Mutation trials on a nanobody against a Leeuwenhoekiella receiver domain protein

The target was a response regulator receiver domain-containing protein from Leeuwenhoekiella.

Target sequence: MEQEVFIIDDDKVICKVHQYLIAHVLKTVTSIFVDAAEALDVIQKNSFSKGYLIYLDINMPELNGWEFIKQLERLKNPERFVIILVTSSVDVADKWKASQFECVKGYVEKPLTKAKLINLNW

Starting nanobody, numbered sequentially like the target: QVQLQESGGGLVQAGGSLRLSCAASGYIFSIDAYGWYRQAPGKEREFVAAISNSGSTGYADSVKGRFTISRDNAKNTVYLQMNSLKPEDTAVYYCAALNYSPLKKVYWGQGTQVTVSS

Predicted starting complex, target first:
């Protein structure tokens, strides 16, 4: 399965920092989205056989991270989505909420570091 | 493998208190957080409280100020102190353990019944 790597965060500076880190650790091309709805539109237009590794912020305007995940789970072949939440939330309840989504495979508190990326083993 | 065993449930009058215990055993080194959930008849399982390895706690709004989660690392036991109990707190209470690394896994206990009478 061909896999795309998306970075979704409403802070453009954070997106650039994460892109640098993720591209160097994973040795792959990444796409930045500051608007989660735009990322969703791209996914909906692409082949249902295409996989996605998504580094996703929770707190975003309009379409927040929780709503983005819910929308992805309603799409055809939701097993193709791998979501790593990357968030400044220190609320342990958010860790538990995240765990209830099958496509959420990791949870990282900001700041994102090389060590944290390697520990996720993705 | 992680096993969770709840105890301390029972029948209590409204306004009373109970303390639930959850003993954890097995490969518990990698657990990131423990939590309590509850399920009333005919309702979905709902979050009650959680505690992380660092001691950070979180609570559902419906229990804030009344319930307290804590842990005793020497006994590998997580507690839920429930004060000012209401009939609406009646449910089966489940202990849970969460690990994200290397693979996401949630472990559940078998549950303990809490019944709060008027």
């Amino acid at each position: 399965m061909e896999q795309e790597v998306f970075i979704i965060d409403d802070d453009k500076v954070i997106c650039k920092v994460h892109q640098y880190l993720i591209a160097h650790v994973l040795k792959t091309v990444t796409s930045i989205f500051v608007d989660a709805a735009e990322a969703l539109d791209v996914i909906q237009k692409n082949s249902f056989s295409k996989g996605y590794l998504i580094y996703l912020d929770i707190n975003m305007p309009e379409l927040n991270g929780w709503e983005f995940i819910k929308q992805l789970e309603r799409l055809k072949n939701p097993e193709r989505f791998v979501i790593i939440l990357v968030t400044s939330s220190v609320d342990v309840a958010d860790k538990w909420k995240a765990s209830q989504f099958e496509c959420v495979k990791g949870y990282v508190e900001k700041p994102l570091t090389k060590a944290k990326l390697i520990n996720l083993n993705w | 493998q992680v096993q969770l065993q709840e105890s301390g449930g029972g029948l209590v009058q409204a306004g009373g208190s109970l303390r639930l215990s959850c003993a954890a055993s097995g490969y518990i080194f990698s657990i990131d957080a423990y939590g309590w959930y509850r399920q009333a008849p005919g309702k979905e399982r709902e979050f009650v409280a959680a505690i992380s390895n660092s001691g950070s706690t979180g609570y559902a709004d419906s229990v804030k100020g009344r319930f307290t989660i804590s842990r005793d690392n020497a006994k590998n036991t997580v507690y839920l102190q429930m004060n000012s109990l209401k009939p609406e707190d009646t449910a089966v209470y489940y202990c849970a353990a969460l690990n994200y690394s290397p693979l996401k896994k949630v472990y559940w206990g078998q549950g303990t019944q809490v019944t709060v009478s008027s």

All structures and effects on binding reported here came from a prediction model, and none from a laboratory test.

Trial 1, A97V/Y100I, was expected to reduce affinity relative to the starting design, which served as the reference. In CDR3, Ala97 had only grazed target Trp96, but Tyr100 had lain against target Lys95, Ser99, Gly106 and Tyr107 and hydrogen-bonded to the backbone of the first two. The variant could not be placed reliably. Isoleucine lacks both ring and hydroxyl, a plausible cost, though Val97 may have contributed.

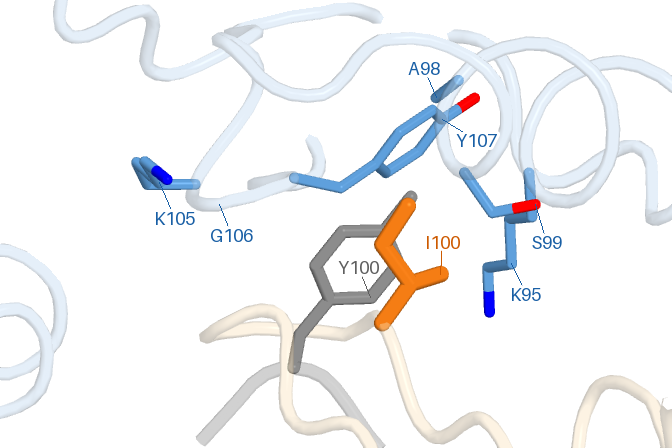
Y100I near target Lys95, Ser99, Gly106 and Tyr107, with the old side chain gray, the new one orange and target residues blue. Throughout, dashed lines are the polar contacts of just the one model drawn; the text counts only contacts that most of the models share.

In trial 2, S56F/V106N was expected to reduce affinity sharply. Ser56 in CDR2 had hydrogen-bonded to the backbone of target Val90, and Val106 in CDR3 had rested on target Trp96. No dependable complex emerged. Phenylalanine has no hydroxyl and asparagine is a poor partner for a hydrophobic surface, so either could have been responsible.

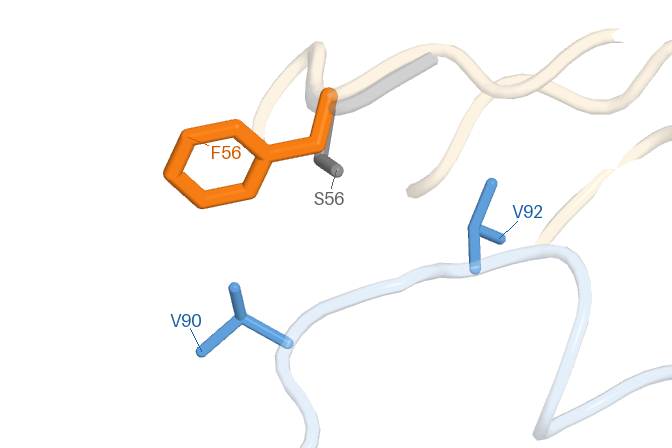
S56F, overlaid on the reference pose, beside target Val90 and Val92.

Trial 3 combined S52I/A96Y, and a large drop in affinity was expected. Ser52 in CDR2 had sat against target Val92, and Ala96 in CDR3 against target Trp96. Both mutations added bulk where small residues already reached the target, which may explain why the binding mode became uncertain.

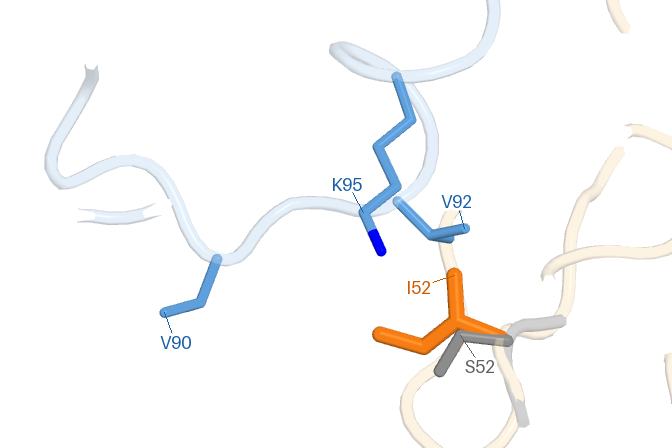
S52I, overlaid on the reference pose, near target Val90, Val92 and Lys95.

A96Y alone, in trial 4, was expected to reduce affinity. Again there was no reliable pose. Alanine's methyl group had already touched target Trp96, suggesting little room for a tyrosine ring.

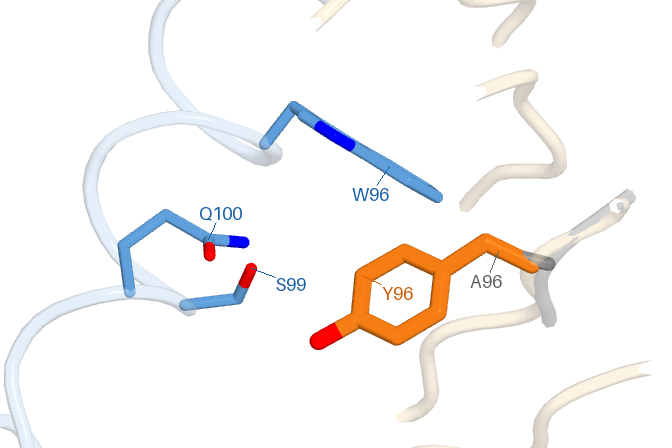
A96Y with target Trp96, Ser99 and Gln100.

Trial 5, Y34V/S101D, was expected to lower affinity. Tyr34 in CDR1 had made marginal contact with target Trp96, while Ser101 in CDR3 had hydrogen-bonded to both the backbone and side chain of target Asn119. The variant's placement was uncertain. Aspartate cannot donate a hydrogen bond as serine's hydroxyl can, but removing the Tyr34 ring could also have disturbed the nanobody's own packing.

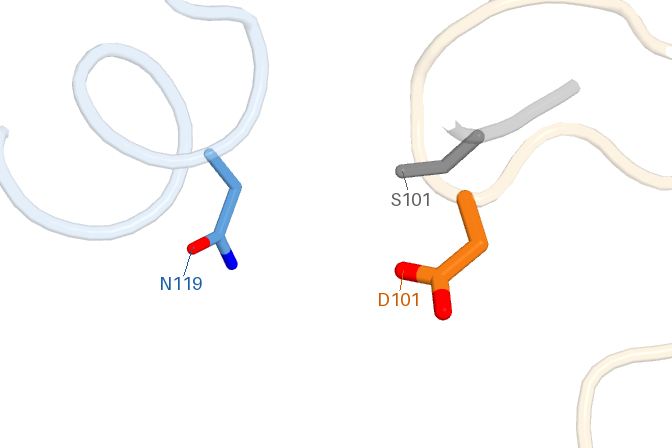
S101D beside target Asn119.

Trial 6, T57I/P102N, was expected to enhance affinity and became the reference. Position 57 in CDR2 just brushed target Val92 before and after. In CDR3, Pro102 had grazed target Leu120, whereas Asn102 lay against target Asn121 and Trp122. Backbone-to-backbone hydrogen bonds appeared from Tyr100 to target Tyr107 and from Ser101 to target Asn121, and Ser56 gained a bond to the backbone of target Val92. Tyr100 gave up its bonds to target Lys95 and Ser99, and Leu98 left target Ser99. Removing proline's constraint may have let CDR3 pair with the target backbone, though neither mutation was tested alone.

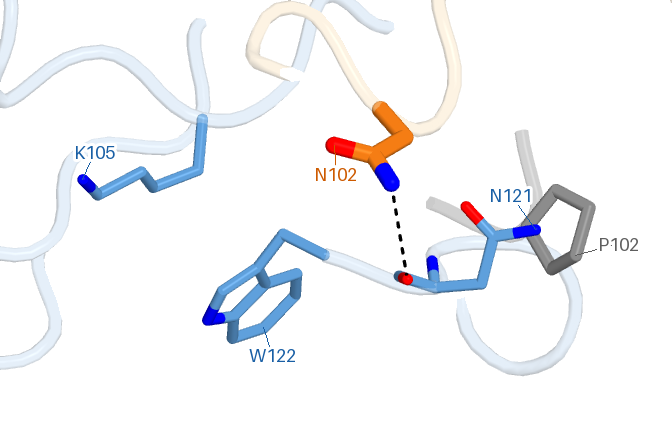
P102N near target Lys105, Asn121 and Trp122, with the earlier binder overlaid on the new pose.

For trial 7, S101L/L103S, affinity was expected to fall steeply. Ser101 had touched target Leu120 and paired its backbone with target Asn121. Leu103, also in CDR3, had nestled among target Ala98, Ser99, Val104, Lys105 and Gly106, with a backbone bond to that lysine. No trustworthy pose remained. Serine probably could not fill the leucine's space, and Leu101 may have crowded the loop.

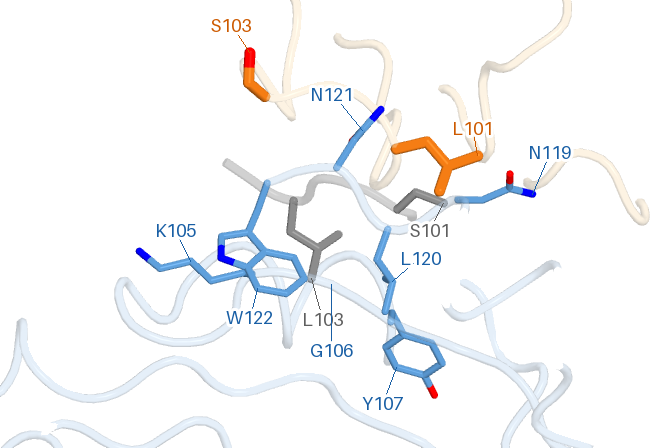
S101L/L103S, overlaid on the reference pose, near target Lys105 to Tyr107 and Asn119 to Trp122.

L98H/K104A, in trial 8, was expected to reduce affinity greatly. In CDR3, Leu98 had rested on target Lys95 and Trp96, while Lys104 had touched target Lys105 and hydrogen-bonded to the backbone of target Ser99 and Phe101. The complex was no longer well defined. A polar histidine may have suited the leucine's site poorly, and alanine could not make the lysine's bonds.

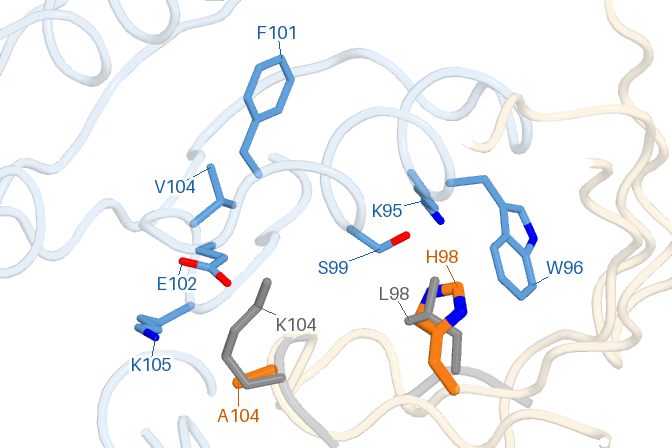
L98H/K104A near target Lys95, Trp96, Ser99, Phe101 and Lys105.

Trial 9 introduced V106I, which was expected to enhance affinity and was carried forward. Val106 had by then been only skimming target Trp96, whereas Ile106 packed against it. The extra carbon apparently closed a small gap while keeping the contact hydrophobic.

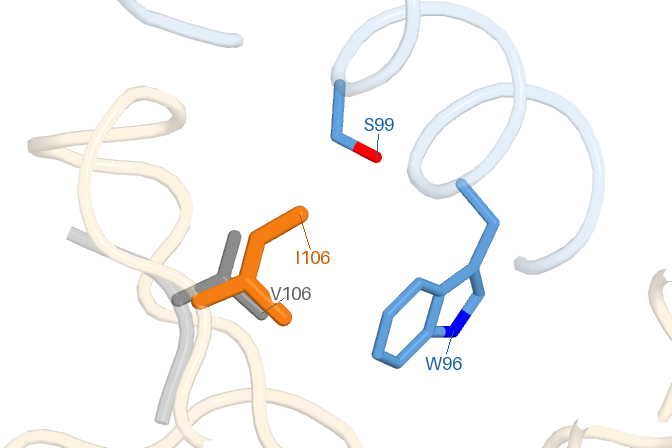
V106I with target Trp96 and Ser99.

In trial 10, A33S/A96Y was expected to reduce affinity. Ala33 in CDR1 had lightly touched target Val92 and Trp96, and Ser33 made no consistent contact. Tyr96 still met target Trp96, but Ile106 lost that contact, and Ser52 and Ser56 lost their packing and backbone bond, respectively, with target Val92. The larger ring may have pushed the surfaces apart.

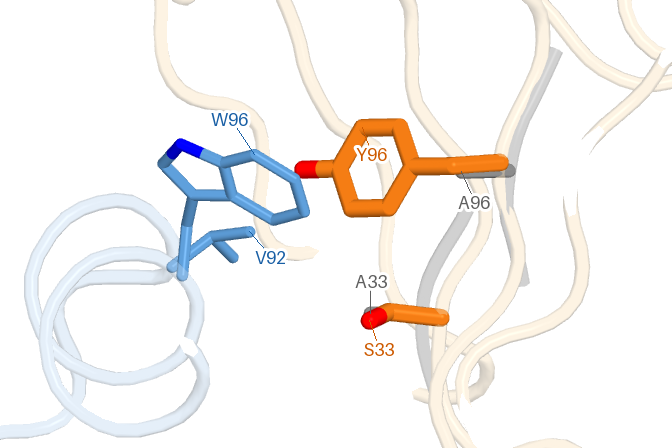
A33S/A96Y near target Val92 and Trp96.

Trial 11 applied A96Y alone to the same reference and was expected to reduce affinity severely. With tyrosine replacing the alanine against target Trp96, no reliable pose was found. This pointed to Tyr96 as the liability in trial 10, where Ser33 seemed to have softened the loss.

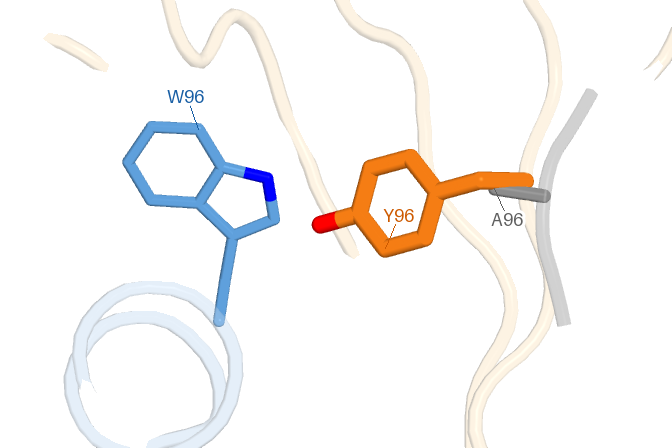
A96Y against target Trp96.

A large loss of affinity was expected from L98T in trial 12. Leu98 had covered target Lys95 and Trp96, and the variant could not be positioned with confidence. Threonine is shorter and more polar, so this result, like that with histidine, suggested a need for a sizeable nonpolar side chain.

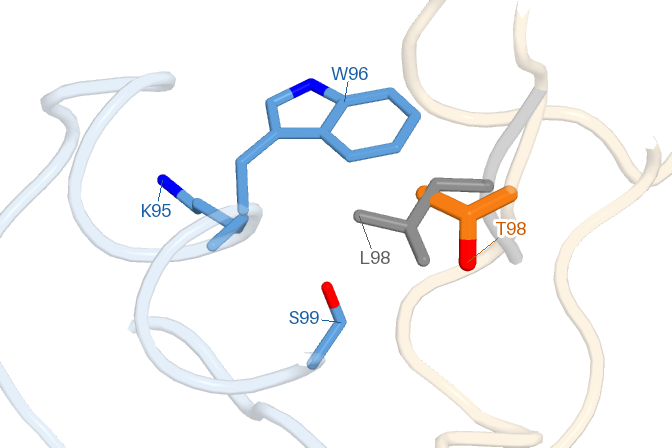
L98T, overlaid on the reference pose, near target Lys95, Trp96 and Ser99.

Trial 13, S56T/G58Y, was expected to reduce affinity strongly. Ser56 had packed against target Val92 and bonded to the backbone of target Val90 and Val92, while Gly58, also in CDR2, had barely reached that Val92. The resulting pose was unreliable. Threonine kept a hydroxyl, so added bulk at either position seemed the likelier cause.

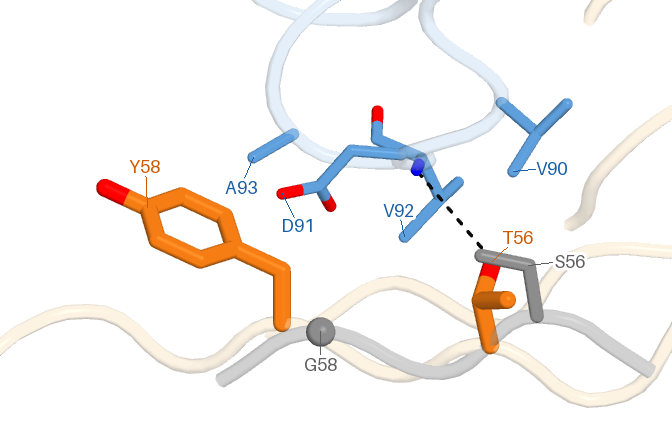
S56T/G58Y beside target Val90 to Ala93.

With S52V/K104D, trial 14 was expected to weaken affinity substantially. Ser52 had touched target Val92, and Lys104 target Lys105, but the variant had no clear binding mode. Valine, like isoleucine earlier, may have crowded position 52, or aspartate may have been repelled by nearby target Glu102.

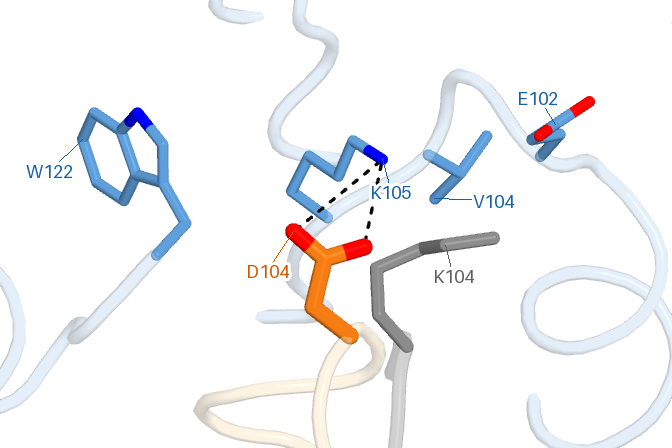
K104D near target Glu102, Val104, Lys105 and Trp122.

Trial 15, A33S/K104S, was expected to enhance affinity greatly and became the reference. Where Ala33 had made only faint contacts, Ser33 hydrogen-bonded to target Trp96. Ser104 merely grazed target Lys105, on which Lys104 had packed. Framework Tyr37 gained packing on target Gln100, and Leu98 traded target Lys95 for Ser99. Ser56 lost its bond to target Val90, and Ile106 its packing on target Trp96. The new hydrogen bond and the removal of a positive charge beside a target lysine could both have helped, but their shares were not separated.

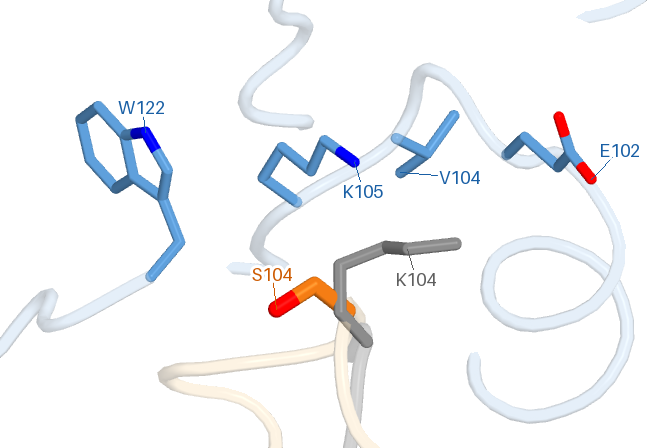
K104S near target Glu102, Val104, Lys105 and Trp122.

I51V, in trial 16, was expected to leave affinity essentially unchanged and was not kept. Both side chains at this CDR2 position made only slight contact with target Val92, so losing one carbon probably mattered little.

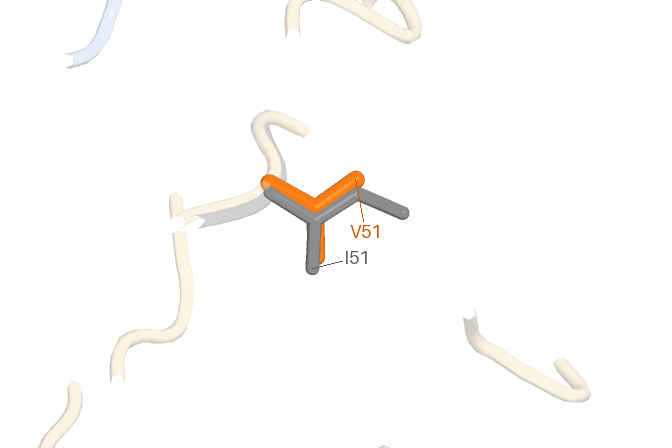
I51V, with no target residue close enough to be drawn.

Trial 17, S56F/I106Y, was expected to reduce affinity by a wide margin. Ser56 had packed on target Val92 and bonded to its backbone, whereas Phe56 only brushed target Val90 and Val92. Ile106 had rested on target Ser99, but Tyr106 found no stable contact. Ser52 also lost target Val92. Ser33 gained packing on target Trp96, and Tyr37 and Asn102 gained bonds to the backbone of target Trp96 and Asn121, respectively. These evidently did not compensate for two rings that seemed to fit poorly.

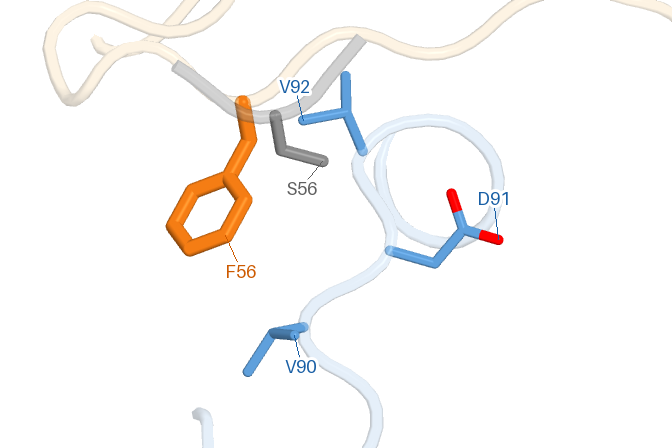
S56F beside target Val90, Asp91 and Val92.

The best design was that of trial 15, carrying A33S/T57I/P102N/K104S/V106I. Its interface was modelled with confidence, and it was expected to have much higher affinity than the starting nanobody.

Final sequence: QVQLQESGGGLVQAGGSLRLSCAASGYIFSIDSYGWYRQAPGKEREFVAAISNSGSIGYADSVKGRFTISRDNAKNTVYLQMNSLKPEDTAVYYCAALNYSNLSKIYWGQGTQVTVSS

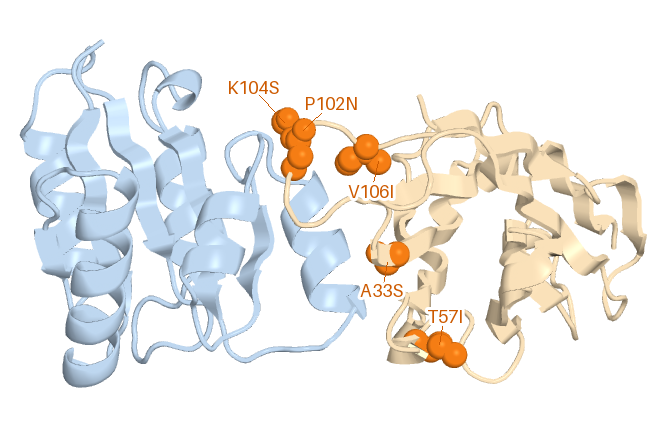
The final complex, with the target pale blue, the binder pale orange and side chains that differ from the start as orange spheres.

The predictions favored a close fit around target Trp96, supplied by the binder's small Ala50 and Ala96, aromatic Tyr37 and Phe47, nonpolar Leu98 and hydrogen-bonding Ser33. Tyr37 also bonded to target Gln100. At target Val92, they favored small serines at binder positions 52 and 56, the latter bonding to the backbone.

In CDR3, the favored arrangement paired the backbones of Tyr100, Ser101 and Leu103 with target Tyr107, Asn121 and Lys105, respectively. Leu103 filled the space between target Ala98 and Gly106, and Asn102 lay against target Trp122. Small, neutral serine was accepted at binder position 104, and isoleucine was preferred to valine at 106.

The clearest changes to avoid were tyrosine at binder position 96 and a shorter, polar residue at 98. On the less certain evidence of paired mutations, the predictions also disfavored added bulk at 52, 56 and 58, replacing Tyr100, Ser101 or Leu103, aspartate at 104, and asparagine or tyrosine at 106.